The target is a thiol:disulfide interchange protein from Gammaproteobacteria.

Target sequence: MMKLMKTLATGLFLGLVSTAASAVPMNFVEGTHYFPTTEKLATPDDNKIEVVEMFSYTCPHCFKLEPEVDAWKKTLPENVHFVKVPAIFRDSWLELAKVYYAAEAMGNLDKIHSKLFNAIHVEKRRLTSEDQLLDFVAEQGIDREEFKKTMNSFSVKAKVKKALVMSQTSGITGVPSFIVNGAYRTDASTAGGVPELFNVVNFLIEKSSEK

Starting nanobody, numbered sequentially along the chain: EVQLVESGGGVVQPGGSLRLSCAASGFTLSDYNLYWYRQAAGIERELIASILLGRYIYYVDSVKGRFTISRDNSENTMYLQMNSLRAEDTGLYYCARGPPPPPDGYFSGGPLILYWGQGTLVTVSS

Computed backbone of the complex, before any changes:
């Protein structure tokens, strides 16, 4: 009886190992492939694992990563909530964060997000002031004065302040960076390259699920 | 030459106070994002306080109400006033500066390489 059960378990175990071979071995090391955040960050839903990409529109690596993020996020399980947060380490990043959240609040993010990346990196536009950014937004067919009011609204200011605090409390030293469940951070350099970046993020999602 | 030199570390009893200084040379301190980090034995450096964009001051929860970050632009010096010190505050304290501003006012968004001082040791023990 025990030998027959071992044979069936061995066969099933070998089959599971064969299918698990398509899953990346979860052998990433804290302090090598990822780090803890400076402090545990609050997440909005205790029933979901929040994954944050910290990014900037001025970042060439962030621009180039966009298609890979889009593909990767389609693979996420239902209990994972992915969000992008504009990092704020410069005055120009502060203004870009206001644009991001105003576009989100007005339902215009799909019109703005990719086009702003393209304006900066493909068209080589210098978007350094509120007026330059408002002119860009108006070129996309969005009311300039309504967008300016939304950028200065209480709700956008609150989100911008949260992004600023996250930029300082997560322990990130560059963008793009990923924060998993407010507890872990990694980036492409730390993870060992872009393919490894998403493998590390997926590992941290699984690690956070075991709680 | 760009330099950050920390001073003011030492041995202090629990509940005591220290004031750390970070003297900057070769750049104007107020033009940069500024940080205090600490490193306890066996742990990576952790951010404890910052001045971002010349005006946004942040503290981690473990030091809020006990530590105060400040700067004196005329002396090109940043300070960390540490009050009500605890044993867990023991460590090497570093000041750091953000990357240089880009010539055109844009940052390209690559790695944010910090420029570090050499550190000053704070020991809180009875």
């Amino acid at each position: 009886m025990m030998k027959l059960m071992k044979t069936l378990a061995t066969g099933l175990f070998l089959g599971l190992v064969s299918t698990a071979a398509s899953a990346v071995p979860m052998n990433f090391v804290e302090g090598t492939h990822y780090f803890p955040t400076t402090e545990k960050l609050a997440t909005p839903d205790d029933n979901k694992i929040e994954v944050v990409e910290m990014f900037s529109y001025t970042c060439p690596h962030c621009f180039k990563l966009e298609p890979e993020v889009d593909a990767w996020k389609k693979t996420l399980p239902e209990n994972v909530h992915f969000v992008k947060v504009p990092a704020i380490f410069r005055d120009s990043w502060l203004e870009l964060a206001k644009v991001y959240y105003a576009a989100e609040a007005m339902g215009n993010l799909d019109k703005i997000h990719s086009k702003l990346f393209n304006a900066i990196h493909v068209e080589k536009r210098r978007l350094t002031s509120e007026d330059q950014l408002l002119d860009f937004v108006a070129e996309q067919g969005i009311d300039r004065e309504e967008f300016k009011k939304t950028m200065n609204s209480f709700s956008v200011k609150a989100k911008v302040k949260k992004a600023l605090v996250m930029s300082q409390t997560s322990g990130i030293t560059g963008v793009p960076s990923f924060i998993v469940n407010g507890a872990y951070r990694t980036d492409a350099s730390t993870a060992g390259g872009v393919p490894e970046l998403f493998n590390v993020v997926n590992f941290l999602i699984e690690k956070s699920s075991e709680k | 030459e760009v330099q950050l030199v920390e001073s003011g570390g030492g041995v202090v009893q629990p509940g005591g106070s220290l004031r750390l200084s970070c003297a900057a040379s070769g750049f104007t301190l107020s033009d940069y994002n500024l940080y205090w980090y600490r490193q306890a034995a066996g742990i990576e450096r952790e951010l404890i306080a910052s001045i971002l964009l010349g005006r946004y001051i942040y503290y981690v929860d473990s030091v809020k109400g006990r530590f105060t970050i400040s700067r004196d632009n005329s002396e090109n010096t940043m300070y960390l006033q540490m009050n009500s010190l605890r044993a867990e505050d023991t460590g090497l304290y570093y000041c750091a500066r953000g990357p240089p501003p880009p010539p055109d006012g844009y940052f390209s968004g690559g790695p944010l390489i910090l420029y570090w001082g050499q550190g000053t040791l704070v020991t809180v023990s009875s």

All structures and binding outcomes here are computed predictions, and none comes from an assay.

The first variant is Leu112→Asp, in the nanobody's CDR3 loop. The leucine rests against target Phe89, Thr173 and Gly174, and its backbone hydrogen-bonds to that of Thr173. The prediction is a probable improvement, and this variant becomes the parent sequence for what follows. Aspartate gives up the packing but keeps the backbone bond, while binder Tyr56 gains a backbone hydrogen bond to target Gln168. The leucine side chain seems dispensable here, though the local contacts don't explain the gain.

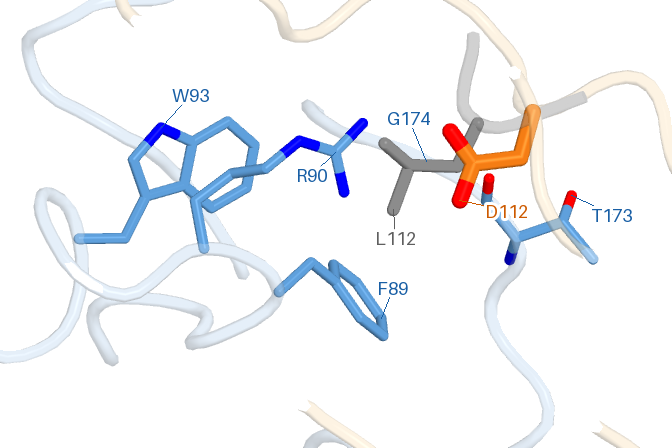
Leu112→Asp, with the old side chain in gray, the new one in orange, and target Phe89, Thr173, Gly174 and their neighbors in blue. In every panel, a dashed line is a polar contact in that particular model; the text follows the consensus of the predictions, so the two can differ.

Tyr106→Ser removes a CDR3 ring that lies against target Thr58, Ile120 and Arg126. The variant is predicted to underperform the parent sequence, which stays in place. No reliable bound structure emerges, but serine is presumably too short to span those three residues.

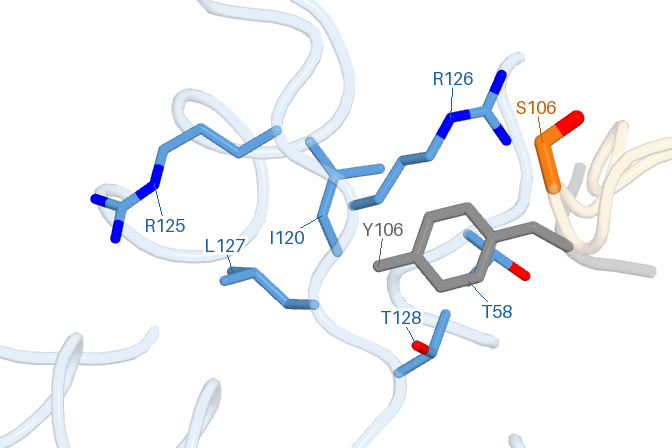
Tyr106→Ser, with target Thr58, Ile120 and Arg126.

Next comes Tyr58→Asn/Phe107→Tyr/Asp112→Leu. In CDR2, Tyr58 contacts target Thr38, Gln168 and Thr169. In CDR3, Phe107 grazes target Thr58 and Asp112 holds the backbone bond to target Thr173. Built into the parent sequence, the trio roughly preserves predicted binding, and it is not kept. The nanobody shifts, putting Asn58 against target Val165, Tyr107 lightly against target residues 173–175, and Leu112 against target Gly171 and Thr173. Gains and losses may be cancelling out.

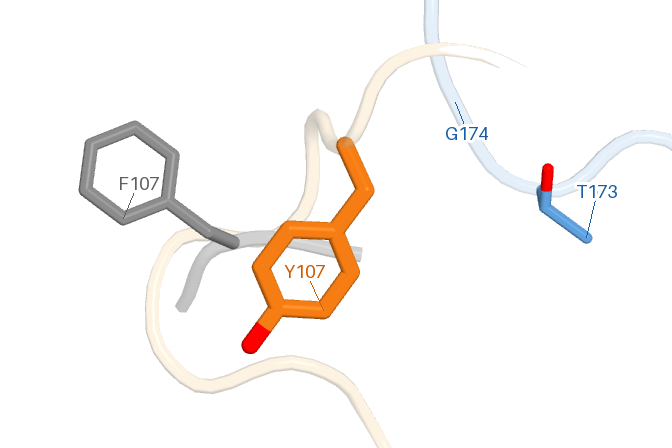
Phe107→Tyr near target Thr173 and Gly174, with the old binder laid onto the new pose.

Asp112→Pro alters the residue whose backbone pairs with target Thr173. Relative to the parent sequence, it seems to disfavor complex formation in the model, and it is dropped. Proline touches target Gly171, Thr173 and Arg185 in a shifted pose, but the backbone bond is gone. Proline has no amide hydrogen to donate and restricts the loop's shape, either of which could explain the loss.

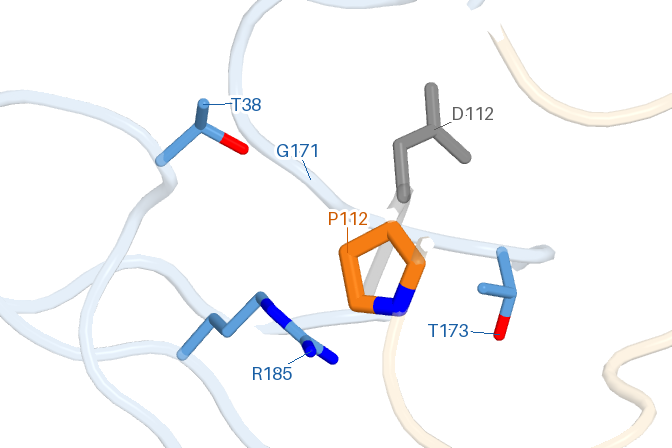
Asp112→Pro near target Gly171, Thr173 and Arg185, with the old binder laid onto the new pose.

Arg55→Lys/Tyr56→Phe/Gly105→Pro spans two loops. In CDR2, Arg55 forms a salt bridge with target Asp91, and Tyr56 contacts target Leu164 and Gln168. In CDR3, Gly105 brushes target Ser92. The computed verdict is a probable impairment, and a large one, so the parent sequence stands. The model cannot place this variant with confidence. Lysine may reproduce arginine's pairing poorly, or proline may distort CDR3, but no single substitution can be blamed.

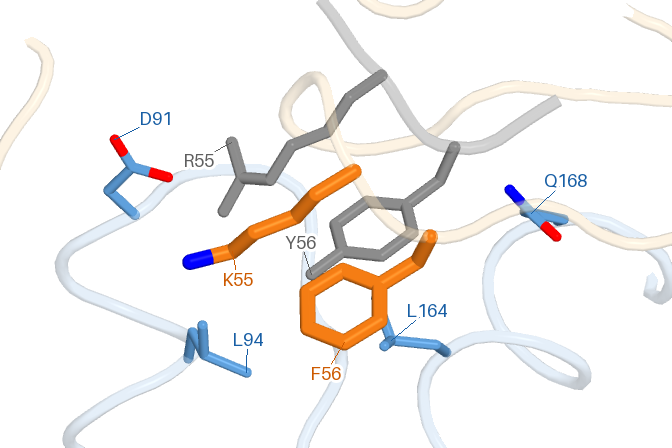
Arg55→Lys/Tyr56→Phe, with target Asp91, Leu94, Leu164 and Gln168.

Tyr58→Leu replaces the CDR2 ring lying on target Thr38, Gln168 and Thr169. In the predictions it falls far behind the parent sequence and is set aside. There is no dependable pose to inspect, but a branched, purely nonpolar side chain may be a poor substitute for a flat ring among these polar neighbors.

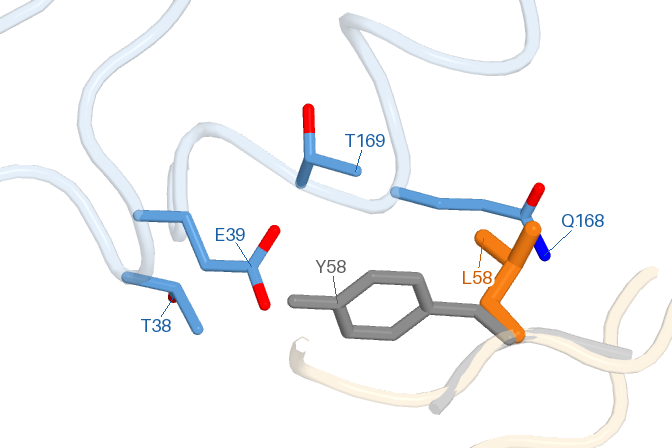
Tyr58→Leu laid onto the earlier design's pose, with target Thr38, Glu39, Gln168 and Thr169.

Asn33→Phe changes a CDR1 residue that hydrogen-bonds to the backbone of target Phe89. Introduced into the parent sequence, it is expected to loosen binding greatly, so asparagine stays. The bound arrangement is uncertain. Phenylalanine cannot make that hydrogen bond, and its bulk may crowd the target loop.

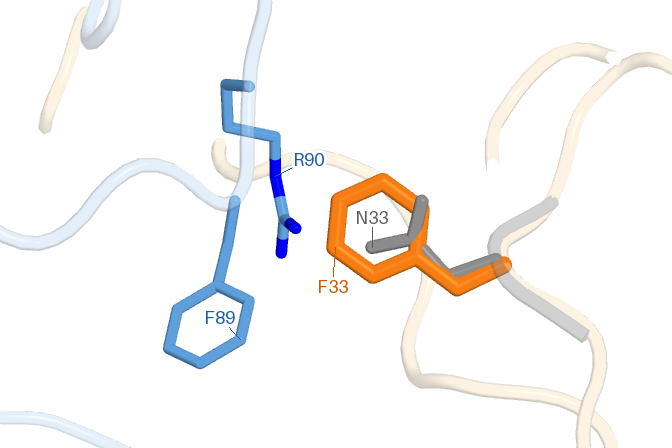
Asn33→Phe laid onto the earlier design's pose, with target Phe89 and Arg90.

Tyr58→His returns to the ring beside target Thr38, Gln168 and Thr169. Compared with the parent sequence, it appears to leave modelled complex formation about the same, and tyrosine is retained. Histidine settles on target Val165 as the pose shifts, and binder Asn33 trades its hydrogen bond to target Phe89 for one to Gln168. Since histidine is tolerated where leucine is not, a flat ring with a polar group may be what suits this site.

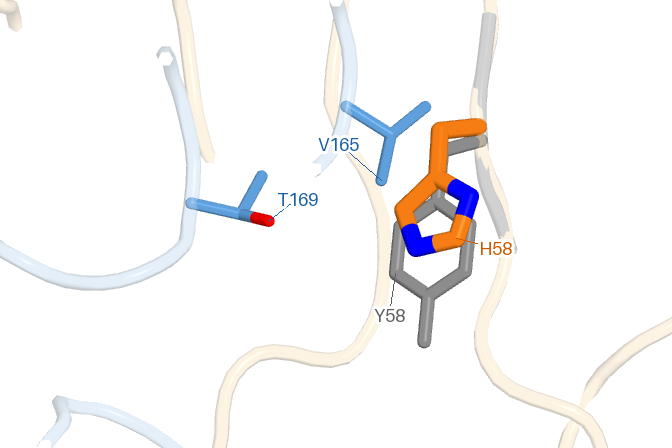
Tyr58→His near target Val165 and Thr169, with the old binder laid onto the new pose.

Pro100→Ile/Pro103→Asp/Asp112→Leu lies entirely in CDR3. Neither proline has a lasting contact with the target, while Asp112 has its backbone bond to target Thr173. The model points to a probable improvement, and all three enter the parent sequence. Asp103 forms salt bridges with target Arg90 and Arg126, Ile100 just reaches Arg90, and Leu112 leans on target Thr173. Binder Pro101 also gains a backbone hydrogen bond to Arg90. Pairing an acid with two arginines is a plausible source of the gain, though this variant doesn't isolate it.

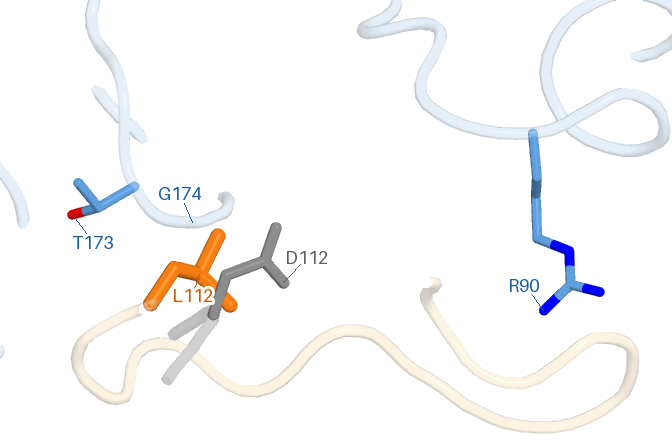
Asp112→Leu, with target Arg90, Thr173 and Gly174.

Asp103→His swaps out the acid that bridges target Arg90 and Arg126. Its predicted standing is below the parent sequence, so aspartate remains. Histidine lies against Arg90 and hydrogen-bonds to it, but both salt bridges disappear and the pose moves. This suggests that negative charge is worth more beside these arginines than a neutral polar contact.

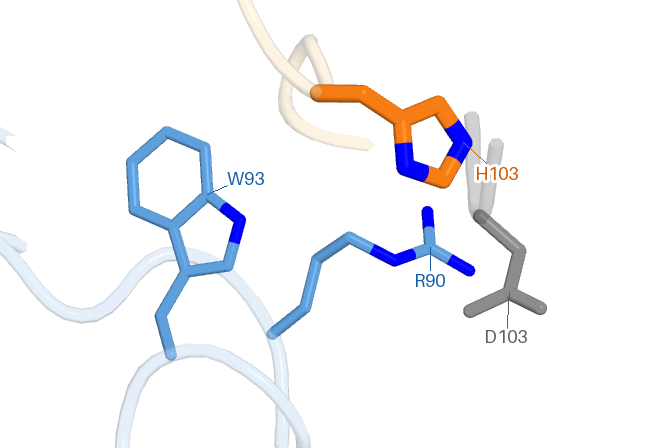
Asp103→His near target Arg90 and Trp93, with the old binder laid onto the new pose.

Arg55→Trp replaces the CDR2 partner of target Asp91. Placed in the parent sequence, it sharply weakens computed binding and is not carried forward. No convincing complex is found. Tryptophan removes the positive charge and adds a rigid double ring, so the lost salt bridge, crowding or both could be responsible.

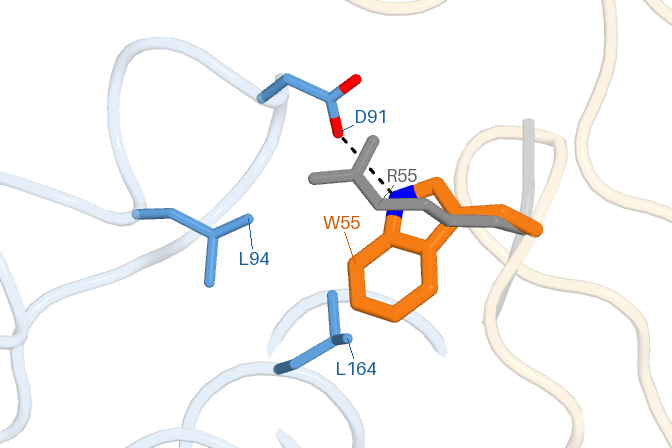
Arg55→Trp, with target Asp91, Leu94 and Leu164.

Tyr35→Asn shrinks a CDR1 residue that makes no consistent contact with the target. Relative to the parent sequence, it is predicted to strongly favor complex formation, and it is adopted. Asn35 itself only skims target Gln168, but the nanobody repositions. Binder Leu47 moves from target Thr38 to Thr169, binder Leu53 moves from target Phe89 to Leu164, and binder Pro99 now meets Phe89. Binder Asn33 loses its hydrogen bond to Phe89, so that bond is apparently not essential. The likely benefit is indirect: removing a bulky ring may let the surrounding residues sit better.

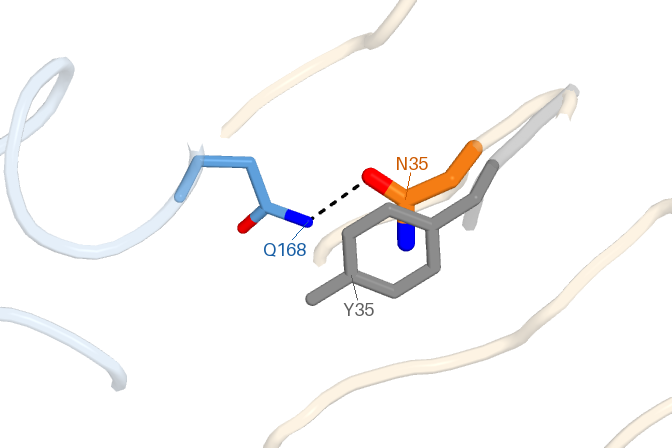
Tyr35→Asn, with target Gln168.

Pro99→Tyr changes the CDR3 proline now resting on target Phe89. The forecast is a probable impairment, and proline is kept. Tyrosine finds no stable contact and the pose shifts. Binder Asp103 gains a salt bridge to target Arg90, but binder Pro101, Asp104 and Gly105 lose interactions with target Arg90, Arg126 and Trp93, respectively. The proline may hold the loop in a shape that serves its neighbors.

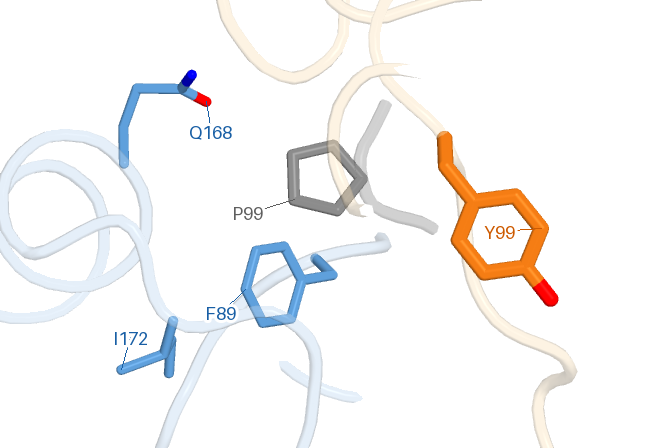
Pro99→Tyr, with target Phe89, Gln168 and Ile172.

Tyr58→Asn now appears on its own. In the current parent sequence, this tyrosine hydrogen-bonds to target Glu39 and lies across target Val165 and Thr169. The variant is predicted to underperform by a wide margin and is discarded. Asparagine scarcely reaches Val165 and Thr169 and makes no bond to Glu39, probably because it is too short. The same substitution was part of a neutral trio earlier, so its cost may depend on the pose and the accompanying changes.

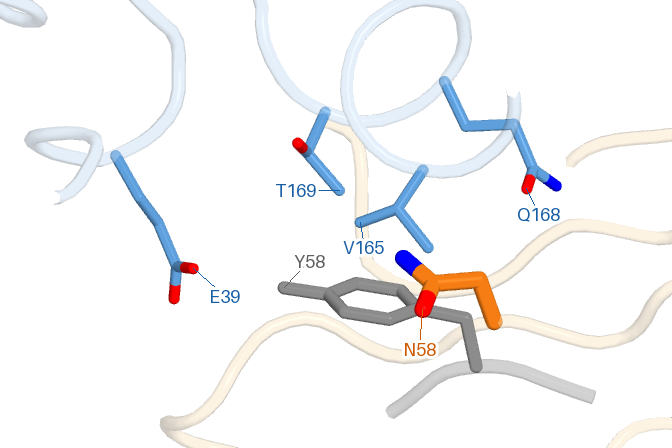
Tyr58→Asn, with target Glu39, Val165, Gln168 and Thr169.

Ser50→Thr/Tyr58→Trp/Leu112→Ile changes that tyrosine along with two other residues. Ser50 in CDR2 lightly touches target Gln168, while Leu112 contacts target Phe89, Thr173 and Gly174 and pairs backbones with Thr173. Engineered into the parent sequence, the set greatly loosens modelled binding and is left behind. The nanobody docks differently, with Thr50 on target Gln168, Trp58 on target Lys161, Leu164 and Val165, and Ile112 on target Gly171 and Arg185. Positions 58 and 112 both lose their hydrogen bonds. Extra bulk or branching near the backbone may be incompatible with the previous fit, but the effects cannot be separated.

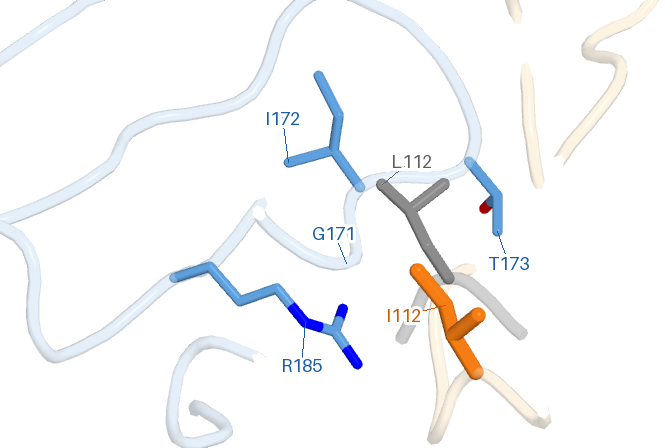
Leu112→Ile near target Gly171, Thr173 and Arg185, with the old binder laid onto the new pose.

Ile100→Leu/Asp103→Ser/Phe107→Thr reworks CDR3. Ile100 grazes target Phe89 and Arg90, Asp103 has a backbone hydrogen bond to Arg90, and Phe107 nestles against target Ile120, Lys124 and Arg126. Next to the parent sequence, the variant seems to strongly disfavor the computed complex, and it is not adopted. In a shifted pose, Leu100 and Ser103 make no lasting contact, and Thr107 only brushes target residues 173–175. Losing both an aromatic surface and a negative charge could plausibly account for this.

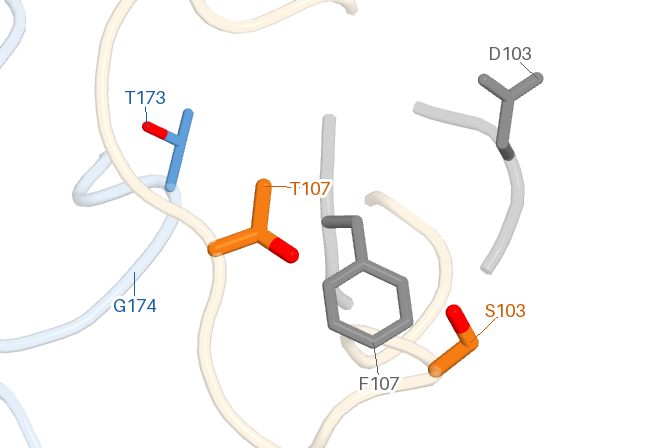
Asp103→Ser/Phe107→Thr, with target Thr173 and Gly174 and the old binder laid onto the new pose.

In Leu53→Phe/Tyr56→Phe/Pro111→Ser, the first two sites are in CDR2, where Leu53 contacts target Arg90, Leu94 and Leu164, and Tyr56 also meets Leu164. Pro111 in CDR3 skims target Thr173. The prediction is a probable impairment, and a severe one, leaving the parent sequence unchanged. Phe53 spreads over target residues 88–91 and Leu164, Phe56 moves to target Leu94, and Ser111 has no steady partner. Meanwhile, binder Asp104 loses its salt bridge to target Arg126, and binder Gly105 its hydrogen bonds to target Thr58 and Trp93. Broader packing in one loop apparently fails to repay polar contacts lost in another.

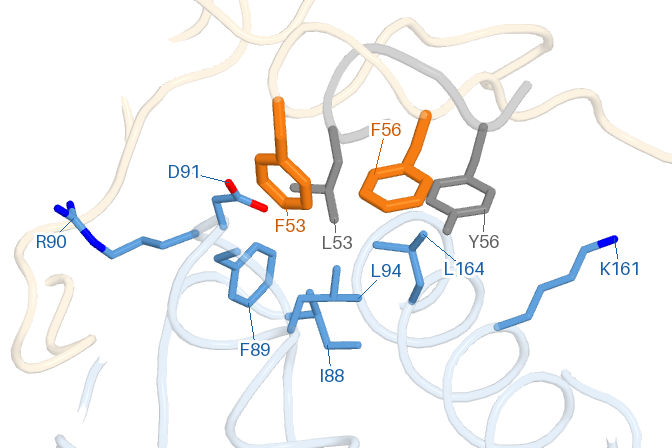
Leu53→Phe/Tyr56→Phe, with target Phe89, Arg90, Asp91, Leu94 and Leu164.

The best design overall carries Tyr35→Asn/Pro100→Ile/Pro103→Asp, with position 112 back at its starting leucine. It is predicted to bind far better than the starting nanobody, and its interface is modelled with confidence.

Final sequence: EVQLVESGGGVVQPGGSLRLSCAASGFTLSDYNLNWYRQAAGIERELIASILLGRYIYYVDSVKGRFTISRDNSENTMYLQMNSLRAEDTGLYYCARGPIPPDDGYFSGGPLILYWGQGTLVTVSS

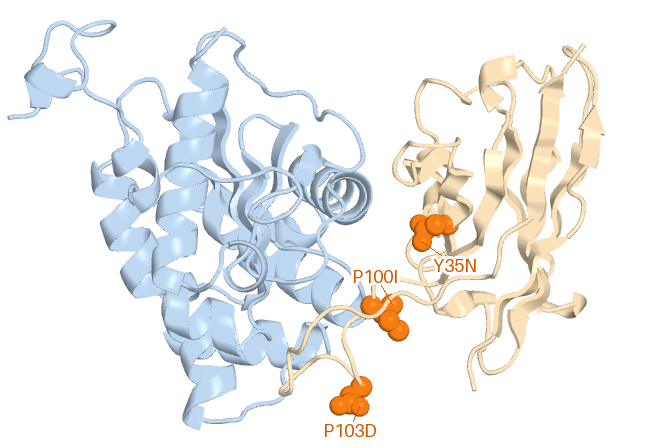
The final complex, with the target in pale blue, the binder in pale orange, and the side chains that differ from the start as orange spheres.

Against this target, the predictions favor a CDR2 that combines nonpolar packing with specific polar partners. Binder Leu52, Leu53 and Tyr56 gather around target Leu164, with framework Leu47 on target Gln168 and Thr169. Position 55 does best as an arginine facing target Asp91. Position 58 prefers a polar ring: tyrosine reaches target Glu39 while covering Val165 and Thr169, and histidine is tolerated in an earlier parent sequence.

In CDR3, they favor acids near the target's arginines, with Asp103 making a backbone hydrogen bond to target Arg90 and Asp104 a salt bridge to target Arg126. Binder Pro99 and Pro101 cover target Phe89, the rings of binder Tyr106 and Phe107 cover target Ile120 and Arg126, and binder Gly105 bonds through its backbone to target Thr58 and Trp93. Position 112 accepts leucine or aspartate, both of which can pair backbones with target Thr173.

In CDR1, the predictions prefer a small, polar asparagine to a large ring at both 33 and 35. They also argue against tryptophan at 55, leucine or asparagine alone at 58, tyrosine at 99, histidine at 103, serine at 106 and proline at 112.